Side-chain substitutions in a nanobody directed at ribonuclease VapC

The site addressed here on ribonuclease VapC from Actinomycetes posed a problem of mixed chemistry. Its largely helical surface set leucine, isoleucine, methionine and phenylalanine among arginines and glutamates, so a nanobody had to cover nonpolar groups while leaving nearby charges solvated or paired. All structures and binding effects described below came from computation, and none was measured.

Target sequence: MIYLLDTSGLVRLLRDPKLQSAWHDAIDAGAIASCYVQRTEFLYNARNRREYDEIAEMFSDLYPDAAVPKNAGRWVSAVQHRMAQAGEHRRASAVHLVIAATAAHHGLTVLHDDADYSTVARHASDLNEHNIHDVV

Starting nanobody sequence: EVQLVESGGGLVQPGRSLTLSCAASGFTSNTFFMGWYRQAPGKQRELVAAILLMYEVYADSVKGRFTISRDNAKNSIYLQMNSLRPEDTALYYCARLGSFQFYQPAGYWGQGTQVTVSS

Computed backbone of the complex, before any changes:
């Protein structure tokens, strides 16, 4: 596993067939993980049980689980505090910070289309982030 | 085992309409990531339209003229092609999205249906 998926990146993969094609090798190799917080956030958008089950199967089939660490709250609090000292704490949601903490813990790079991850990374030297449009 | 059967191609005059169908048998969870592709002689295969879960995406050349849809009860997807032009002439394929990039022969690749738009 190399990447940890953010919902902003997943939305782009699901709306842009060129991006889906460009990242297909990494997806098929299991190089892009997901954590339960991000999956729950995206599953909220399911309109019925059938869509819910299909989205859940997509995550199970394509995006291996990365466990949210038990101590994520310490990392989140420390980073948010540093962001507040720079006047930037409102730039990242709780979900963004938990995803970032999970990525930092596992040595994964957050895969996103949300500039707020660049803001978080300025306050967390152990966080790597990659914009999904910068195709590898 | 998953099998895809395209149908609905034919010879039509410019400005007419045609509906392509793709019936999937043995499908389970991946029917929501489907695409219509086309390949004209001597050209590369290109994506025409895709269903990406709850989203629909179209090539610029067909926006406003083509509509992709899904009927989950029939386990099928469709391509409604309106205002057909000679440049739409191609062999049309139905496939699971993403597998196309790897050229996977794993049964998500349809046989194709010919569409010819000519006076």
């Amino acid at each position: 596993m190399i990447y940890l998926l953010d919902t902003s990146g997943l939305v782009r993969l699901l709306r842009d067939p060129k991006l889906q094609s460009a990242w297909h090798d990494a997806i098929d190799a299991g190089a892009i993980a997901s954590c339960y917080v991000q999956r729950t956030e995206f599953l909220y958008n399911a309109r019925n049980r059938r869509e819910y089950d299909e989205i859940a199967e997509m995550f199970s089939d394509l995006y291996p689980d990365a466990a949210v660490p038990k101590n994520a709250g310490r990392w989140v609090s420390a980073v948010q505090h540093r962001m507040a000292q720079a006047g930037e704490h409102r730039r990242a949601s709780a979900v963004h910070l938990v995803i970032a903490a999970t990525a930092a813990h596992h040595g994964l790079t957050v895969l996103h289309d949300d500039a707020d991850y660049s803001t978080v990374a300025r306050h967390a030297s152990d966080l790597n982030e990659h914009n999904i449009h910068d195709v590898v | 085992e998953v099998q895809l059967v395209e149908s609905g191609g034919g010879l039509v005059q410019p400005g007419r309409s045609l509906t392509l169908s793709c019936a999937a048998s043995g499908f389970t969870s991946n029917t929501f990531f489907m695409g219509w592709y086309r390949q004209a002689p001597g050209k590369q295969r290109e994506l025409v339209a895709a269903i990406l879960l709850m989203y629909e995406v179209y090539a610029d050349s067909v926006k406003g003229r083509f509509t992709i849809s899904r009927d989950n009860a029939k386990n099928s997807i469709y391509l409604q092609m309106n205002s057909l032009r000679p440049e739409d002439t191609a062999l049309y394929y139905c496939a699971r999205l993403g597998s196309f990039q790897f050229y996977q022969p794993a049964g998500y690749w349809g046989q194709g249906t010919q569409v010819t738009v000519s006076s």

Residues were numbered sequentially along each chain, without an antibody numbering scheme. Every substitution was made in the nanobody and compared with the baseline, the best design up to that round.

1. Per the model, Tyr55Asn in CDR2 probably lowered affinity for the target. The tyrosine had rested against target Leu14 and Arg15, whereas the variant could not be placed reliably. A short amide presumably could not replace the broad surface that a ring offers to leucine and arginine side chains. Tyr55 was kept.

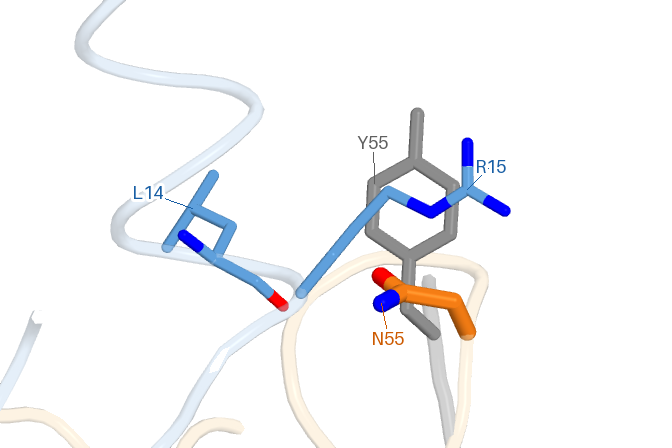
Tyr55Asn laid onto the earlier design's pose, with the old side chain in gray, the new one in orange, and target Leu14 and Arg15 in blue. These views use one predicted model apiece and draw its polar contacts as dashes; the text follows the consensus of the predictions, so the two can differ.

2. With Val57Pro in CDR2, predicted affinity worsened. Valine had contacted target Arg15 and Pro17, and no dependable binding geometry emerged with proline. Proline lacks a backbone NH and restricts the chain, which may have distorted this end of the loop. The baseline stood.

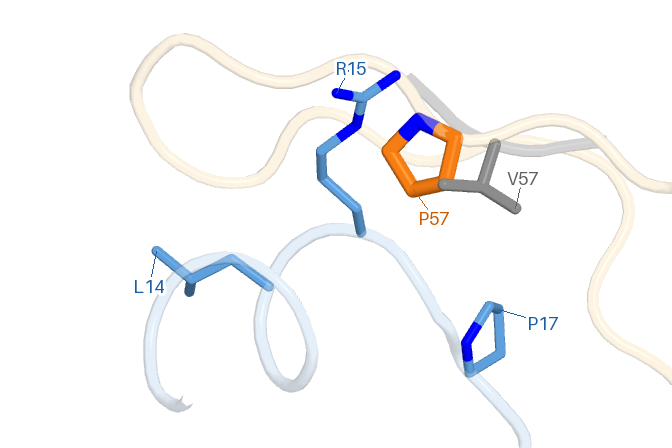
Val57Pro with target Leu14, Arg15 and Pro17.

3. For the Phe32Tyr variant in CDR1, the computed strength of binding shrank. Phenylalanine had lain against target Arg50 and Glu54, but the variant's position on the target was uncertain. The added hydroxyl may have been hard to accommodate, although no contacts were available to show this. Phe32 was retained.

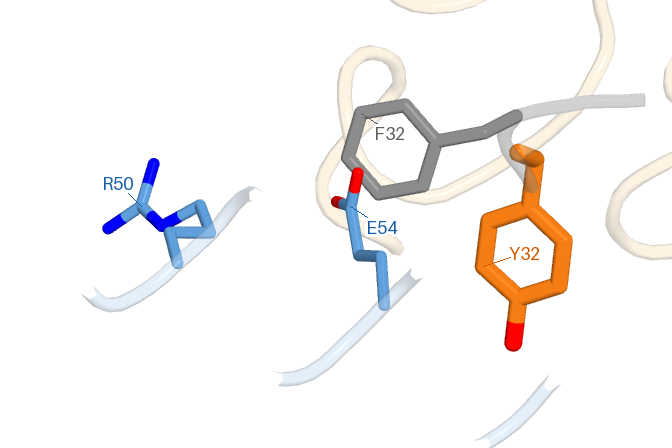
Phe32Tyr with target Arg50 and Glu54.

4. According to the model, Leu52Val in CDR2 probably boosted affinity by a large margin. Both residues contacted target Leu14, but in CDR3 the backbone of binder Phe100 gained a hydrogen bond to target Gln20. The shorter, β-branched valine may have let the loops settle more favorably while preserving the nonpolar contact. This variant became the baseline.

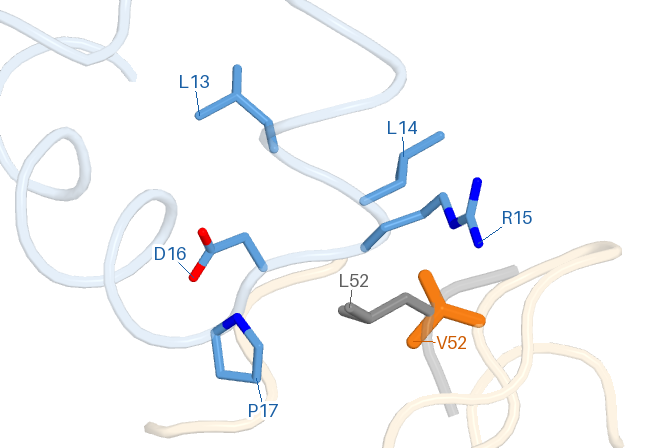
Leu52Val with target Leu13, Leu14, Arg15, Asp16 and Pro17.

5. After Phe102Ser in CDR3, predicted affinity worsened. Phenylalanine had covered target Pro17 and Gln20, with a backbone hydrogen bond to the latter, whereas serine only grazed target Gln20 and His24. The bond from binder Phe100 to Gln20 also disappeared, suggesting that the ring helped hold this stretch of backbone against the helix. The substitution was dropped.

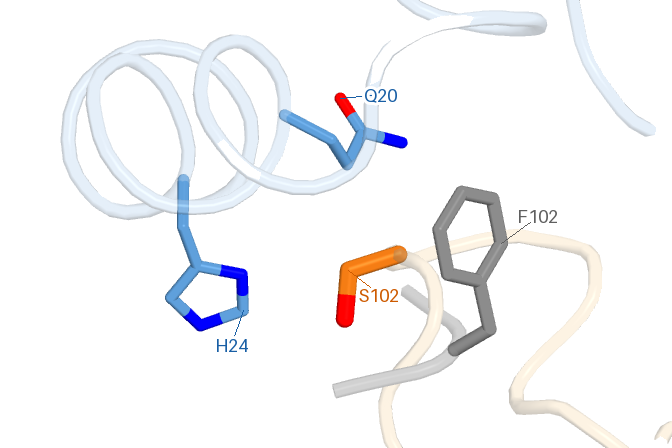
Phe102Ser, with the old binder laid onto the new pose, beside target Gln20 and His24.

6. For the Phe32His variant, modelled binding weakened. Contacts with target Arg50, Glu51 and Glu54 gave way to a marginal approach to target Arg47, and binder Asn30 lost its contact with Glu54. The more polar imidazole apparently did not settle where the phenyl ring had, and the baseline was unchanged.

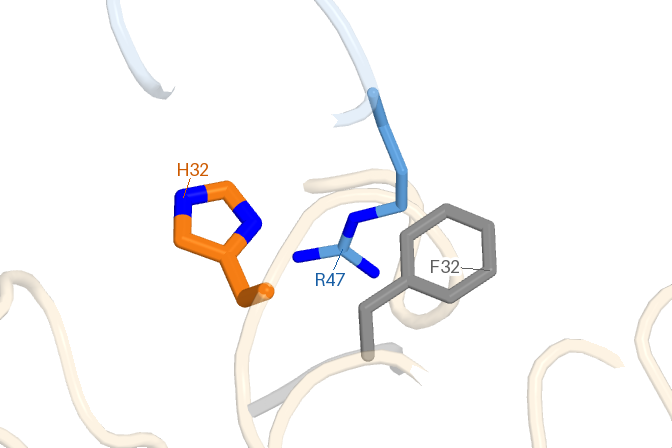
Phe32His, with the old binder laid onto the new pose, beside target Arg47.

7. Per the model, Tyr55Gln probably lowered affinity sharply. The ring that had met target Leu14 and Arg15 was gone, and no reliable complex was obtained. Glutamine reaches farther than asparagine, so extra length in a polar side chain seemed insufficient to replace tyrosine. The variant was set aside.

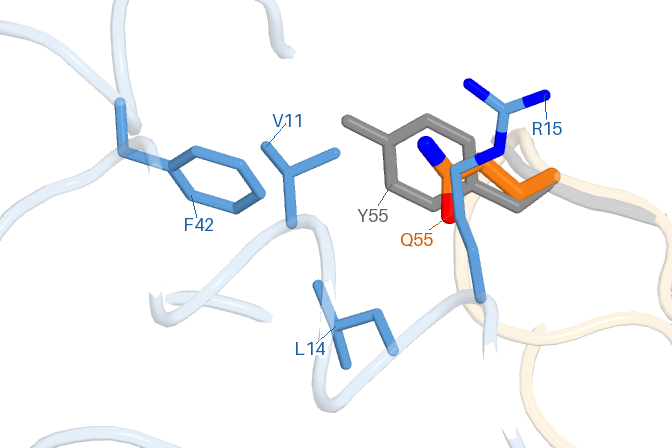
Tyr55Gln laid onto the earlier design's pose, with target Val11, Leu14, Arg15 and Phe42.

8. With Tyr55His, expected affinity worsened greatly. Tyrosine's contacts with target Leu14 and Arg15 gave way to an uncertain placement. Histidine is aromatic but smaller and more polar, and it may have covered this partly nonpolar patch poorly. Tyrosine stayed in the baseline.

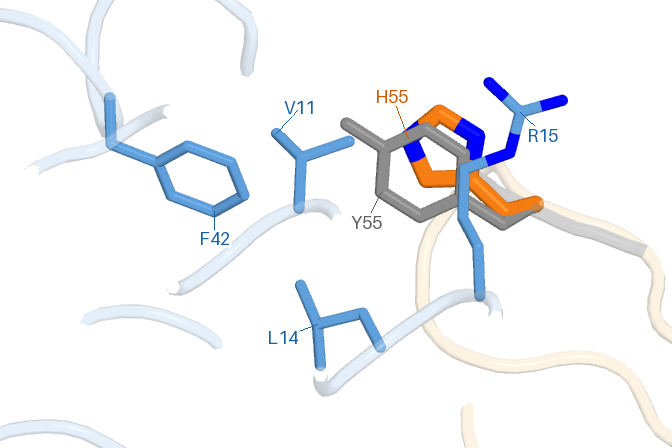
Tyr55His laid onto the earlier design's pose, with target Val11, Leu14, Arg15 and Phe42.

9. For the Leu53Trp variant in CDR2, the predicted strength of binding persisted at about the same level. Tryptophan kept leucine's contacts with target Leu14 and Ile55 and extended to Glu51, Glu54 and Met58. It also hydrogen-bonded to Glu54 and, through its backbone, to target Arg47. Binder Met54 and Tyr55 gained contacts with target Arg47 and Phe42, respectively. However, binder Asn30 and Phe32 drew away from Glu54, and binder Val52 from Leu14. The large indole seemed to win its contacts at its neighbors' expense, and Leu53 was kept.

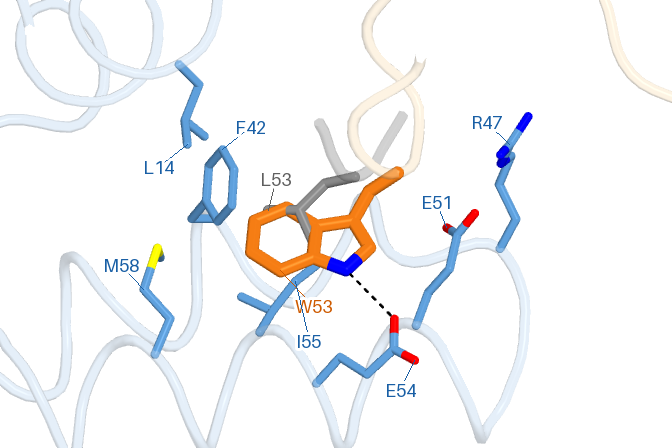
Leu53Trp with target Leu14, Phe42, Arg47, Glu51, Glu54, Ile55 and Met58.

10. The model indicated that Tyr55Leu probably lowered affinity severely. Without the ring against target Leu14 and Arg15, the nanobody had no well-defined placement. Hydrophobicity alone therefore appeared inadequate, perhaps because branched leucine lacks tyrosine's reach and flat face. It was not carried forward.

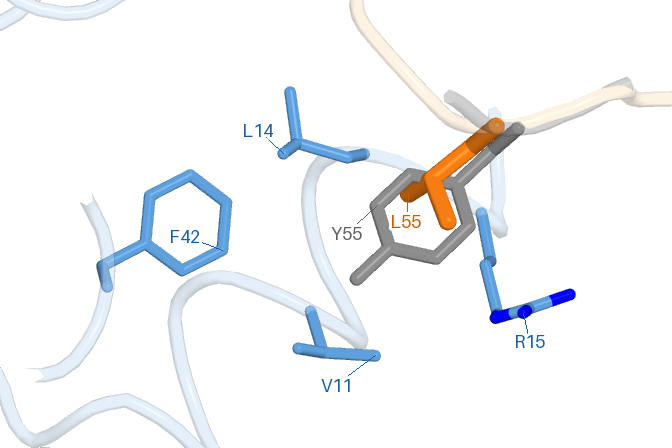
Tyr55Leu with target Val11, Leu14, Arg15 and Phe42.

11. After Tyr103Gln in CDR3, predicted affinity was roughly maintained. A ring contact with target Pro17 was exchanged for a hydrogen bond to target Ser21, while binder Asn30 and Phe32 lost contacts with target Glu54 and Glu51, respectively. The new polar interaction may have offset these losses. The baseline kept Tyr103.

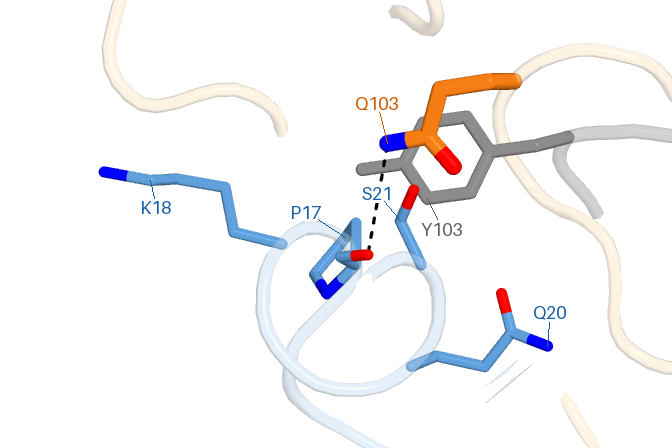
Tyr103Gln with target Pro17, Lys18, Gln20 and Ser21.

12. For the Val57Leu variant, the computed strength of binding shrank. Leucine still met target Arg15 but, despite its greater size, lost Pro17. Together with the proline result, this suggested that valine's compact, β-branched shape suited the position. Valine was retained.

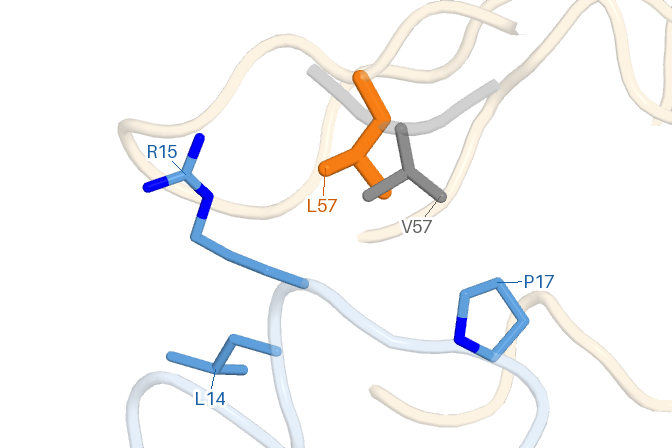
Val57Leu with target Leu14, Arg15 and Pro17.

13. Per the model, Phe100Gly in CDR3 probably boosted affinity. Phenylalanine had contacted target Leu14, Met58 and Leu62 and made a backbone hydrogen bond to Gln20, whereas glycine merely brushed Leu14. Elsewhere, binder Arg96 gained a salt bridge with target Glu54, and binder Ser99 and Gln101 reached target Met58 and Leu62, respectively. Removing the ring plausibly gave the loop the room and flexibility to engage through several other residues. This variant became the baseline.

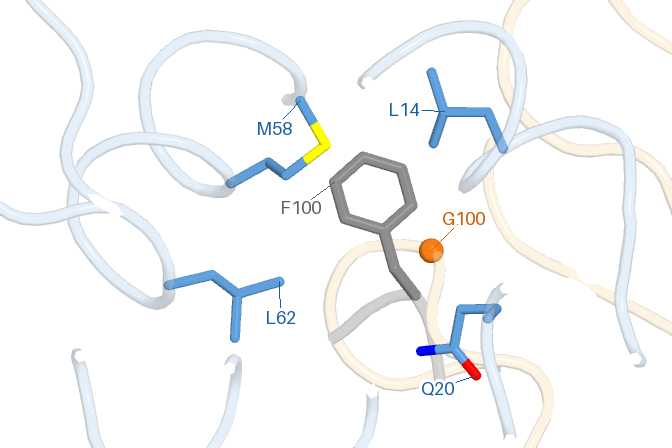
Phe100Gly with target Leu14, Gln20, Met58 and Leu62.

14. With Phe32Asn, expected affinity was approximately maintained. Phenylalanine had lain against target Arg50 and Glu51, while asparagine only skimmed these residues, Arg47 and Glu54. The contacts did not explain why asparagine was tolerated when tyrosine and histidine were not, although those had been tested on earlier baselines. Phe32 remained.

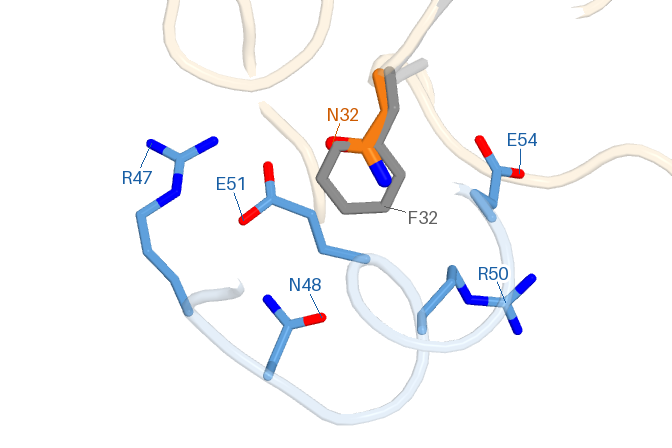
Phe32Asn with target Arg47, Asn48, Arg50, Glu51 and Glu54.

15. For the Tyr55Asp variant, the modelled strength of binding fell steeply. Although a carboxylate could in principle pair with target Arg15, no trustworthy arrangement replaced the ring's contacts with that residue and Leu14. Lost surface and the cost of desolvating a charge beside leucine were both plausible causes. The baseline stood.

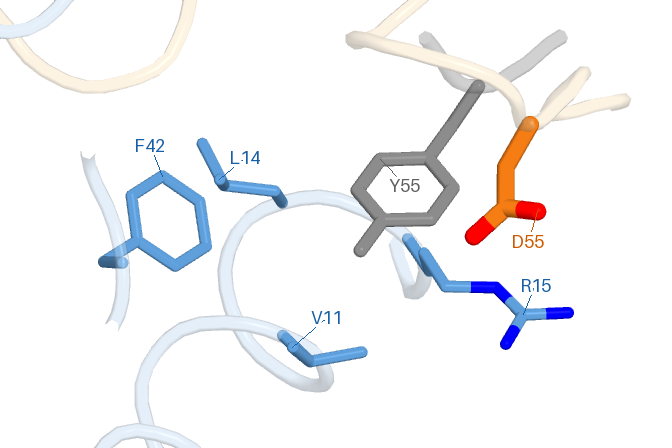
Tyr55Asp with target Val11, Leu14, Arg15 and Phe42.

16. According to the model, Tyr55Leu, now made on the baseline containing Gly100, probably lowered affinity greatly. Tyrosine had still contacted target Leu14 and Arg15, and the leucine variant again could not be positioned with confidence. The change in CDR3 had apparently not relaxed the requirement at this CDR2 position, and tyrosine was kept.

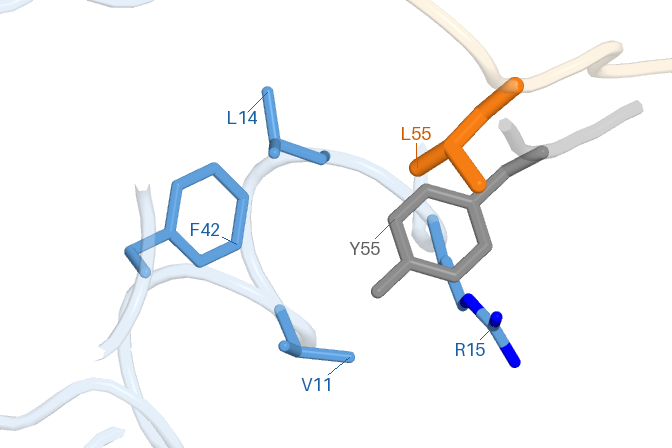
Tyr55Leu beside target Val11, Leu14, Arg15 and Phe42.

17. After Tyr103Gly, predicted affinity worsened greatly. In this baseline the tyrosine lay against target Ser21 and His24. Glycine scarcely reached Ser21, and a new contact between binder Phe102 and target Asp16 did not compensate. Given the earlier tolerance of glutamine, the position seemed to need a side chain able to reach the helix, though not necessarily a ring. Tyr103 was retained.

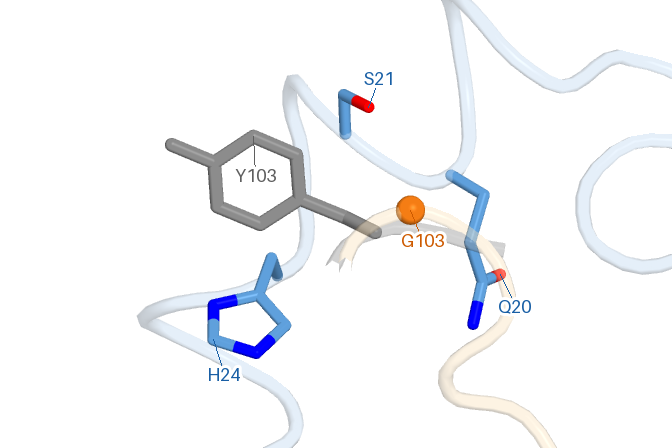
Tyr103Gly with target Gln20, Ser21 and His24.

18. For the Gly98Pro variant in CDR3, the computed strength of binding grew. Neither residue made a persistent contact with the target. Binder Gln101 lost its contact with target Gln20 and its hydrogen bond to target Asp28, and binder Tyr103 left target His24, so the contacts did not account for the gain. Proline may have stiffened the loop in a shape suited to binding. The substitution was adopted.

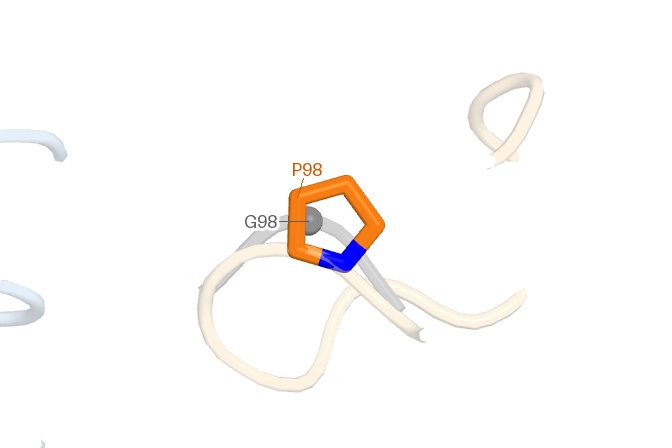
Gly98Pro, with no target residue close enough to be drawn.

The best design overall was Leu52Val+Gly98Pro+Phe100Gly. Its predicted binding was far better than that of the starting nanobody, and its interface was modelled with confidence.

Final nanobody sequence: EVQLVESGGGLVQPGRSLTLSCAASGFTSNTFFMGWYRQAPGKQRELVAAIVLMYEVYADSVKGRFTISRDNAKNSIYLQMNSLRPEDTALYYCARLPSGQFYQPAGYWGQGTQVTVSS

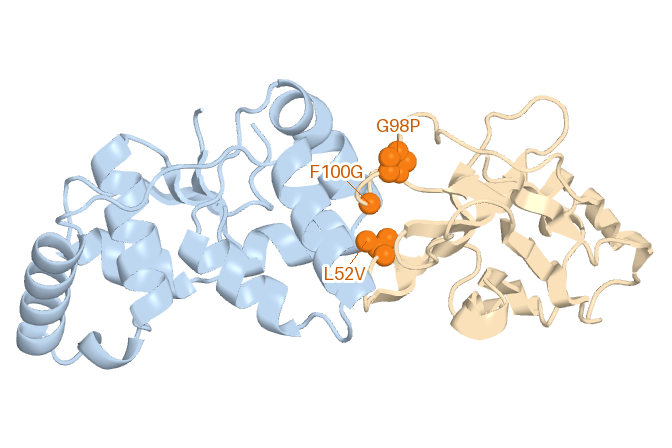
The whole final complex, with the target in pale blue, the binder in pale orange, and side chains that differ from the start as orange spheres.

Against this target, the predictions favored a CDR2 closely fitted to target Val11, Leu14, Arg15 and Pro17. Tyrosine at binder position 55 was preferred to amides, histidine, leucine and aspartate. Compact valines were favored on either side of it, over leucine at 52 and over leucine or proline at 57. Leucine sufficed at 53, against target Phe42 and Ile55, and tryptophan offered no net advantage.

In CDR3, the predictions favored proline at 98, glycine at 100, phenylalanine at 102 and a side chain with reach at 103. In the final model, the backbones of binder Gly100 and Phe102 hydrogen-bonded to target Gln20, binder Ser99 covered target Met58 and Leu62, and binder Phe102 and Tyr103 both met target Pro17. Preferences in CDR1, facing the charged patch around target Arg50 and Glu54, were less clear: Phe32 fared better than tyrosine or histidine, but asparagine matched it on a later baseline. The predictions weighed most heavily against replacing Tyr55 or removing the side chain at 103, and also against cutting Phe102 back to serine.